The site on this target, a deazaflavin-dependent nitroreductase from Actinomycetes, mixes greasy side chains with polar groups and exposed loop backbone. A small helical binder has to cover the former while repaying the latter for any water it displaces.

Target sequence: MIVHQVGAVTAIAASKAGQPELPGWYHNLRAHPDTTIEVGPDRREVHARIATDAERAALWPGFVAIFPAFDLYQRAIGTRPIPIVILEPR

Starting binder: SLELLEKLYNQLRPIKSELIRLKKKGDKEAIRQKAPVIKKILLSIAEQVVPIIQKSRNSDISDEEKMDISESIDRIIDQIYYIIYILQQ

Predicted complex (target, then binder):
Amino acid sequence: MIVHQVGAVTAIAASKAGQPELPGWYHNLRAHPDTTIEVGPDRREVHARIATDAERAALWPGFVAIFPAFDLYQRAIGTRPIPIVILEPR
Amino acid sequence: SLELLEKLYNQLRPIKSELIRLKKKGDKEAIRQKAPVIKKILLSIAEQVVPIIQKSRNSDISDEEKMDISESIDRIIDQIYYIIYILQQ
């Protein structure tokens, strides 16, 4: 799982490329939001939360700017928005 | 479809190797100059992978072949994200 830095926000998009299913790690983070992630050599204790609709709308252009295929993934999935998970230090 | 996935994966390997080499040298300018072309290649690969995902879901191929396709796609996506990670440094 690769963590994206979108501006000042540490976040990940919950997609299996263009597949309609949500990734297994997404369900795991929802069930156990206080966890440890690895970013390069660093371990970070984080609280994972689902971005609100407004937060998703604000962050999504940054994900597409990083990798335009996120728009392809969203189109392949259809109407279900790809969730964004925000990782907050704890 | 596995043959196409192997071809796409093999396109990524030399790109990844060159970027790792440049990162180790600290040659940020060379990475920056290569980034636009590499990003176009990554997008082209992603565009080819999405139809393979959808075709395999609708195919009557074996469960074993579906798993092999899924694993090959996962490897490609992991390589793409690692390349993007290097480009962002």
């Amino acid at each position: 799982m690769i963590v994206h830095q979108v501006g000042a926000v540490t976040a990940i998009a919950a997609s299996k490329a263009g597949q309609p299913e949500l990734p297994g790690w997404y369900h795991n983070l929802r069930a156990h939001p206080d966890t440890t992630i690895e970013v390069g050599p660093d371990r970070r204790e984080v609280h994972a939360r689902i971005a609100t609709d407004a937060e998703r709308a604000a962050l999504w252009p940054g994900f597409v700017a990083i990798f335009p295929a996120f728009d392809l993934y969203q189109r392949a999935i259809g109407t279900r928005p790809i969730p964004i998970v925000i990782l907050e230090p704890r | 479809s596995l043959e196409l996935l192997e071809k796409l994966y093999n396109q990524l390997r030399p790109i990844k190797s060159e970027l790792i080499r440049l990162k180790k040298k600290g040659d940020k300018e060379a990475i920056r100059q290569k980034a636009p072309v590499i990003k176009k290649i990554l997008l082209s690969i992603a565009e080819q992978v999405v139809p393979i995902i959808q075709k395999s879901r609708n195919s009557d191929i074996s469960d074993e072949e579906k798993m092999d396709i899924s694993e090959s796609i996962d490897r490609i996506i992991d390589q793409i994200y690692y390349i993007i990670y290097i480009l962002q440094q």

The structures here are computed, and every verdict on binding is a prediction drawn from a modelled interface, not a measurement.

## Step 1: position 81

Q: In the binder's third helix, Tyr81 rests against the target's Ile2, Phe67 and Phe70. What does swapping tyrosine 81 to leucine do?

A: The variant is expected to be a weaker binder, and the start remains the running best. It cannot be placed reliably on the target. Perhaps leucine loses the ring's reach without offering a polar group in return.

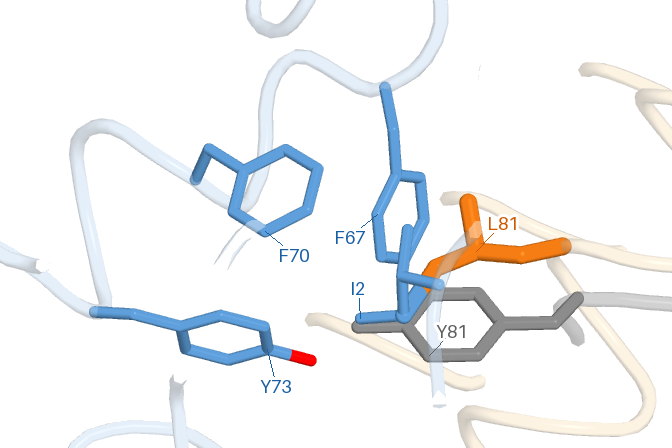
Tyrosine 81 to leucine near the target's Ile2, Phe67 and Phe70, with the old side chain gray, the new one orange and target residues blue. Only one of the repeated predictions is pictured each time, with dashes for its possible hydrogen bonds; the discussion ignores those that don't recur across predictions.

## Step 2: positions 42, 57 and 80

Q: Binder Leu42 and Ile80 touch target Phe67, while Arg57 meets Pro20 and forms a salt bridge with Glu21. What follows from leucine 42 to valine, arginine 57 to asparagine and isoleucine 80 to valine?

A: Predicted binding hardly moves, so the start stays. Val80 keeps Phe67, Val42 loses it, and Asn57 only grazes Pro20. New hydrogen bonds elsewhere, to target Tyr73 and Gln19, may offset the lost salt bridge.

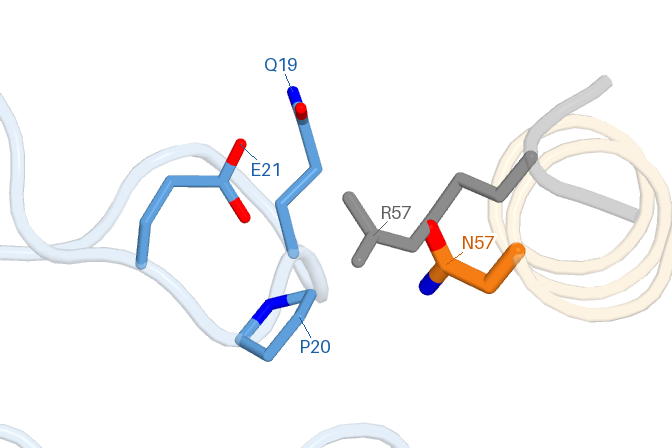
Arginine 57 to asparagine, with target Gln19, Pro20 and Glu21.

## Step 3: positions 81, 84 and 88

Q: Binder Tyr81 and Ile84 share target Phe67, and Gln88 brushes Gln5 and Ile66. How do tyrosine 81 to arginine, isoleucine 84 to asparagine and glutamine 88 to asparagine fare?

A: A far weaker binder is expected, and the swaps are dropped. No dependable bound arrangement emerges. Losing nonpolar cover over Phe67 is a plausible cause, though no swap is isolated.

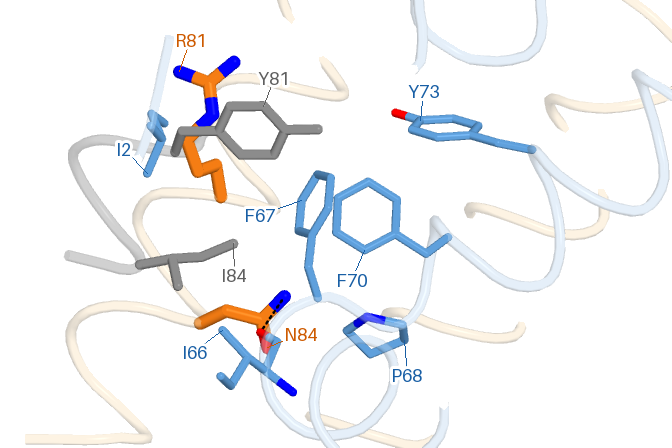
Tyrosine 81 to arginine and isoleucine 84 to asparagine, near target Ile2, Phe67 and Phe70.

## Step 4: position 77

Q: Binder Ile77, in the third helix, just grazes target Tyr73. What about isoleucine 77 to glutamine?

A: This is expected to be a far stronger binder and becomes the running best. Gln77 lies against Ala17 and Tyr73 and hydrogen-bonds to the tyrosine, which isoleucine's side chain cannot do. Binder Ser70 also bonds to target Gln19, and Asp74 pairs with Lys16, suggesting that the helix seats better against that loop.

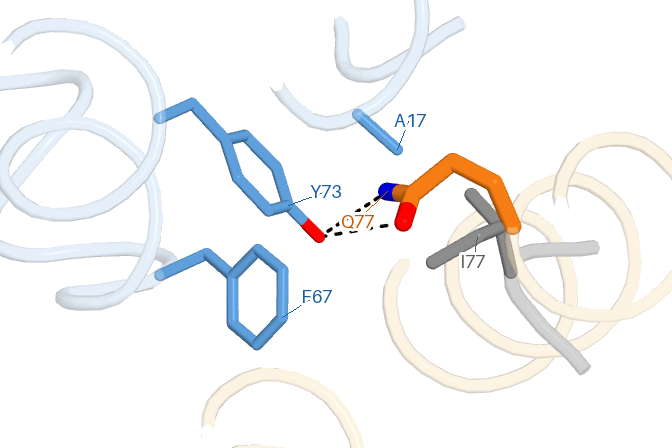
Isoleucine 77 to glutamine, with target Ala17, Phe67 and Tyr73.

## Step 5: positions 80, 84 and 88

Q: Binder Ile80 touches target Phe67, Ile84 touches Ile2 and Phe67, and Gln88 touches Ile66. What comes of isoleucine 80 to tyrosine, isoleucine 84 to asparagine and glutamine 88 to leucine?

A: Expected binding falls sharply, and the step 4 design stays. The binder's placement becomes uncertain. Asn84 recurs from step 3, hinting that this position needs a hydrophobic residue, but a bulky Tyr80 could also be responsible.

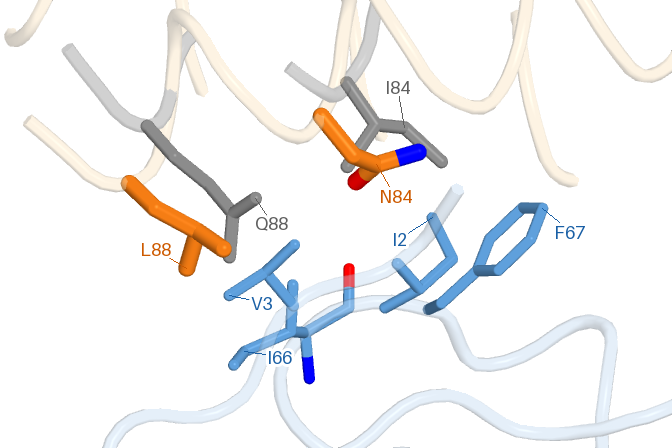
Glutamine 88 to leucine and isoleucine 84 to asparagine, near target Ile2, Ile66 and Phe67.

## Step 6: positions 57, 70 and 84

Q: Binder Arg57 meets target Pro20, Ser70 bonds to Gln19, and Ile84 covers Ile2 and Phe67. What happens with arginine 57 to tyrosine, serine 70 to aspartate and isoleucine 84 to methionine?

A: The result is expected to be a weaker binder and is set aside. Tyr57 gains a hydrogen bond to Glu21, and Asp70 keeps the one to Gln19. However, Met84 trades Ile2 for Ile66, and binder Asp74 loses its bond to Gln19. Those losses may outweigh the gain.

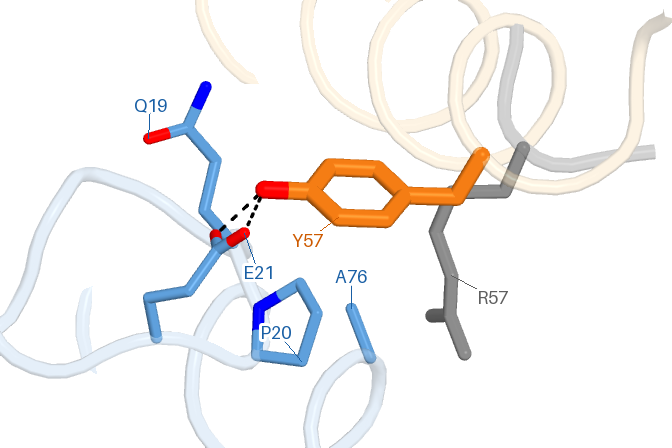
Arginine 57 to tyrosine, with target Gln19, Pro20 and Glu21.

## Step 7: position 54

Q: Gln54, in the binder's second helix, has no lasting contact with the target. What does glutamine 54 to tyrosine do?

A: Expected binding is about the same, as is the running best. The ring finds no partner either, probably explaining the tie.

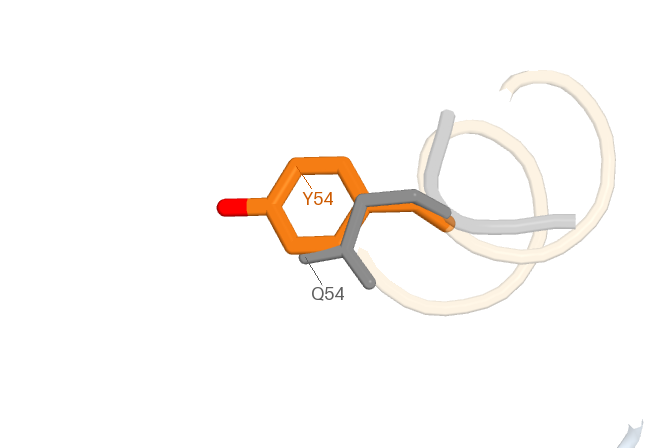
Glutamine 54 to tyrosine, with no target residue near enough to draw.

## Step 8: position 60

Q: Asp60 sits in a binder loop, clear of the target. How does aspartate 60 to asparagine fare?

A: The prediction is essentially unchanged, and the swap is not kept. Asn60 also stays clear, so this charge seems to matter little.

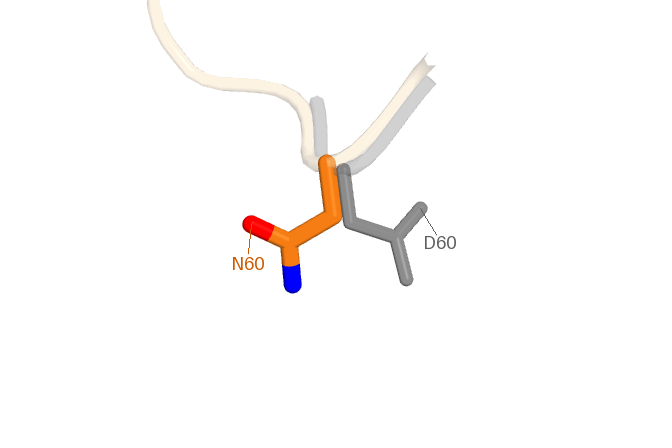
Aspartate 60 to asparagine, with no target residue within drawing range.

## Step 9: position 43

Q: Binder Leu43, in the second helix, leans on target Pro68 and Ala69. What about leucine 43 to isoleucine?

A: An equally strong binder is expected, roughly, so Leu43 stays. Ile43 touches Phe67 and Pro68, apparently exchanging one nonpolar contact for another of similar worth.

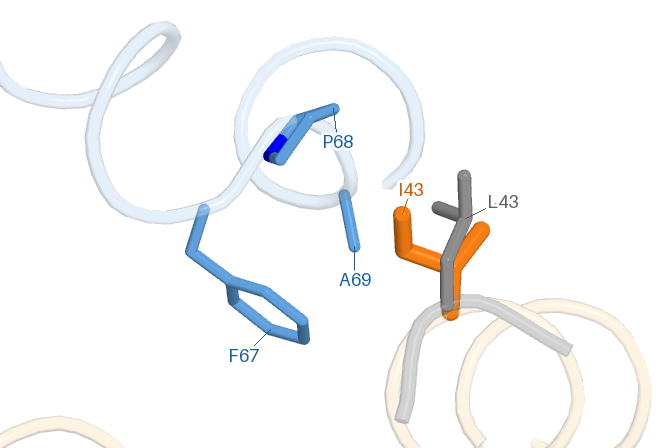
Leucine 43 to isoleucine, with target Phe67, Pro68 and Ala69.

## Step 10: positions 43, 73 and 81

Q: Binder Leu43 meets target Pro68 and Ala69, Ile73 skims Ala17 and Gln19, and Tyr81 contacts Met1, Ile2 and Phe70. What follows from leucine 43 to glutamine, isoleucine 73 to leucine and tyrosine 81 to aspartate?

A: The trio is expected to make a stronger binder and becomes the running best. Gln43 hydrogen-bonds to the backbone of Ala69, Asp81 to that of Met1, and Leu73 settles against Gln19. Satisfying exposed backbone may repay the lost nonpolar contact, although the credit cannot be divided.

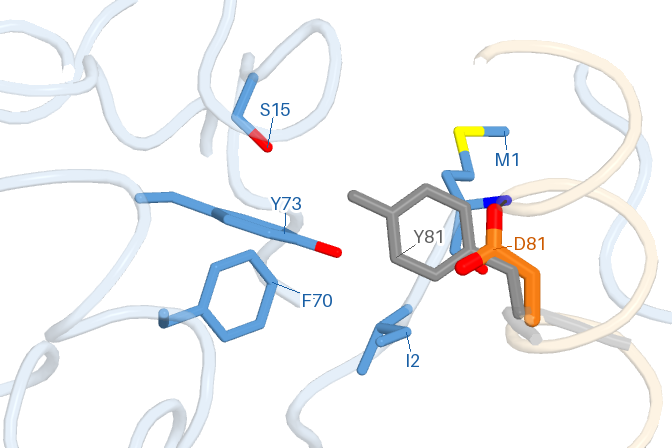
Tyrosine 81 to aspartate, with target Met1, Ile2 and Phe70.

## Step 11: positions 52, 85 and 88

Q: Binder Ile52 has no regular partner, Tyr85 covers target Gly40 and Pro41, and Gln88 bonds to Val3's backbone. What comes of isoleucine 52 to valine, tyrosine 85 to alanine and glutamine 88 to leucine?

A: A weaker binder is expected, so the step 10 design stays. Val52 remains out of contact, Ala85 cannot reach the loop, and Leu88 touches Ile66 instead of Val3. The missing ring or hydrogen bond could account for the drop.

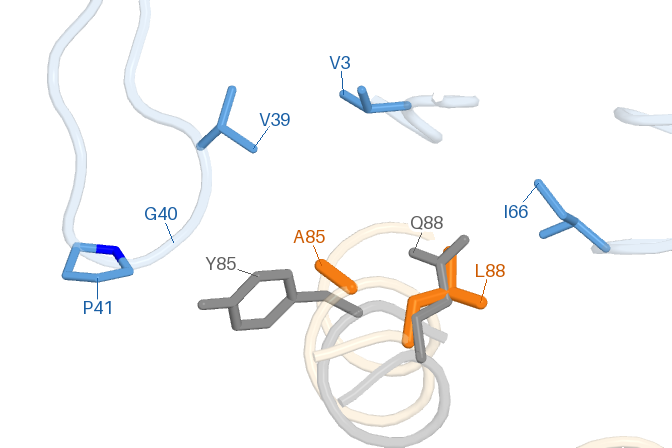
Tyrosine 85 to alanine and glutamine 88 to leucine, near target Val3, Gly40, Pro41 and Ile66.

## Step 12: positions 53, 84 and 88

Q: Binder Ile53 lies against target Gly18 and Gln19, Ile84 against Ile2 and Phe67, and Gln88 bonds to Val3. How do isoleucine 53 to leucine, isoleucine 84 to valine and glutamine 88 to alanine fare?

A: Predicted binding weakens, and none is kept. Leu53 holds the same partners, but Val84 loses Phe67 and Ala88 falls out of contact. Shortening those side chains is the likelier cost.

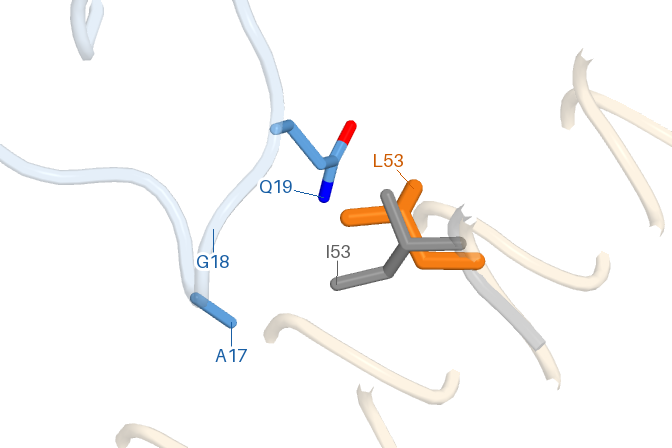
Isoleucine 53 to leucine, with target Ala17, Gly18 and Gln19.

## Step 13: position 77

Q: Binder Gln77 touches and hydrogen-bonds to target Tyr73. What does glutamine 77 to serine do?

A: It is expected to give a far weaker binder, so Gln77 stays. Ser77 merely brushes Ser15, Lys16 and Ala17. Taken with step 4, this suggests that the position needs both length and polarity to engage Tyr73.

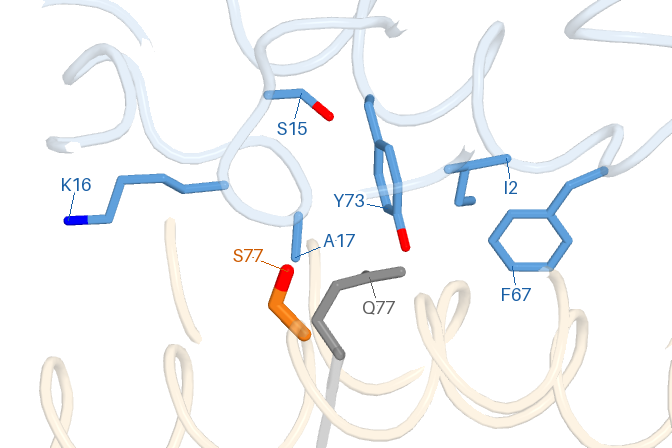
Glutamine 77 to serine, with target Ser15, Lys16, Ala17 and Tyr73.

## Step 14: positions 39, 49 and 82

Q: Binder Lys39 and Val49 make no lasting target contact, and Tyr82 grazes Gly40. What happens with lysine 39 to arginine, valine 49 to methionine and tyrosine 82 to arginine?

A: A stronger binder is expected, and this becomes the running best. Arg39 hydrogen-bonds to the backbone of target Ile66, Met49 lightly meets Ala17 and Tyr73, and Arg82 has no partner. The new bond may help, as may added contacts from binder Ala46, Asp74 and Gln77.

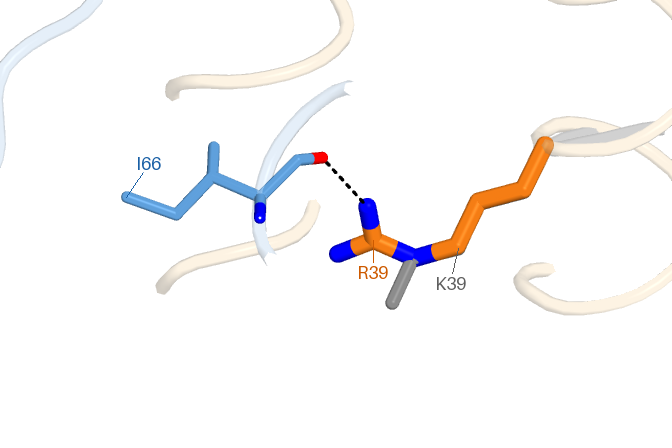
Lysine 39 to arginine, with target Ile66.

## Step 15: positions 39, 46 and 70

Q: Binder Arg39 bonds to target Ile66, Ala46 sits against Tyr73, and Ser70 bonds to Lys16 and Gln19. What about arginine 39 to lysine, alanine 46 to isoleucine and serine 70 to alanine?

A: Expected binding is much weaker, leaving the step 14 design in place. Lys39 and Ala70 lose those hydrogen bonds. Ile46 touches Phe67, Ala69, Leu72 and Tyr73, but may wedge the surfaces apart, since binder Gln43, Val50 and Asp74 all lose contacts.

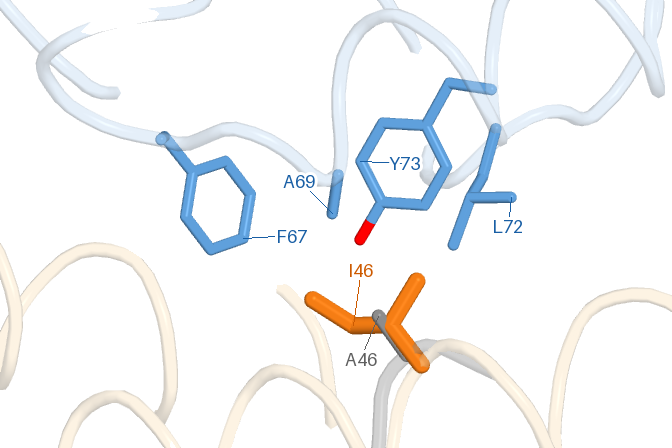
Alanine 46 to isoleucine, with target Phe67, Ala69, Leu72 and Tyr73.

## Step 16: positions 42, 54 and 88

Q: Binder Leu42 and Gln54 skim target Phe67 and Ala76 respectively, and Gln88 bonds to Val3. What follows from leucine 42 to proline, glutamine 54 to glutamate and glutamine 88 to methionine?

A: No real change in binding is expected, and the swaps are left behind. Pro42 and Glu54 remain marginal, while Met88 moves to Ile66, so the Val3 bond seems replaceable. The contacts do not explain why a helix-straining proline is tolerated.

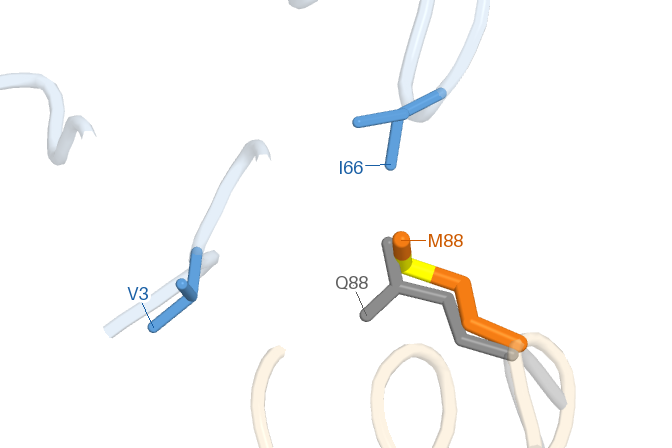
Glutamine 88 to methionine, with target Val3 and Ile66.

## What the target wants

The overall best is the step 14 design, which carries the swaps of steps 4, 10 and 14. It is expected to be a far stronger binder than the start, with a confidently modelled interface.

Final binder: SLELLEKLYNQLRPIKSELIRLKKKGDKEAIRQKAPVIRKILQSIAEQMVPIIQKSRNSDISDEEKMDISESLDRIQDQIDRIIYILQQ

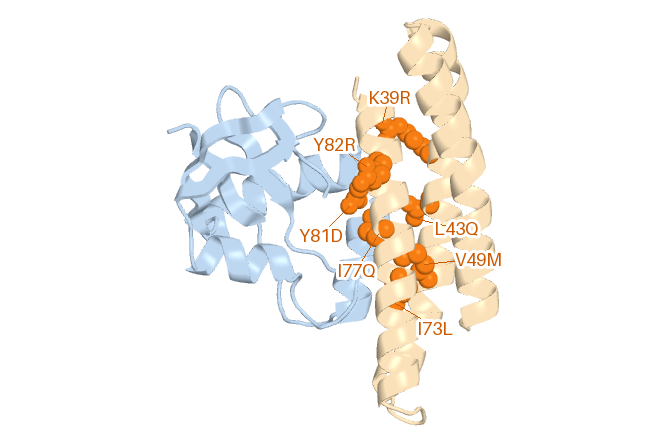
The final complex, with the target pale blue, the binder pale orange and side chains that differ from the start as orange spheres.

The predictions most clearly favor a long, polar glutamine at binder position 77, facing target Tyr73. On evidence from combined swaps, they also favor polar partners for exposed target backbone: Arg39 for Ile66, Gln43 for Ala69 and Asp81 for Met1. Binder Ser70 and Asp74 supply polar contacts to the target's Lys16 and Gln19.

Nonpolar cover comes from binder Ile80 and Ile84 over target Phe67, Ile53 and Leu73 against Gln19, Tyr85 over Gly40 and Pro41, and a small Ala46 beside Tyr73. Swaps at binder positions 54 and 60 make little predicted difference. The predictions argue against serine or isoleucine at 77 and leucine at 81 and, less certainly, against bulk at 46, a polar or shortened residue at 84, and removing the ring at 85.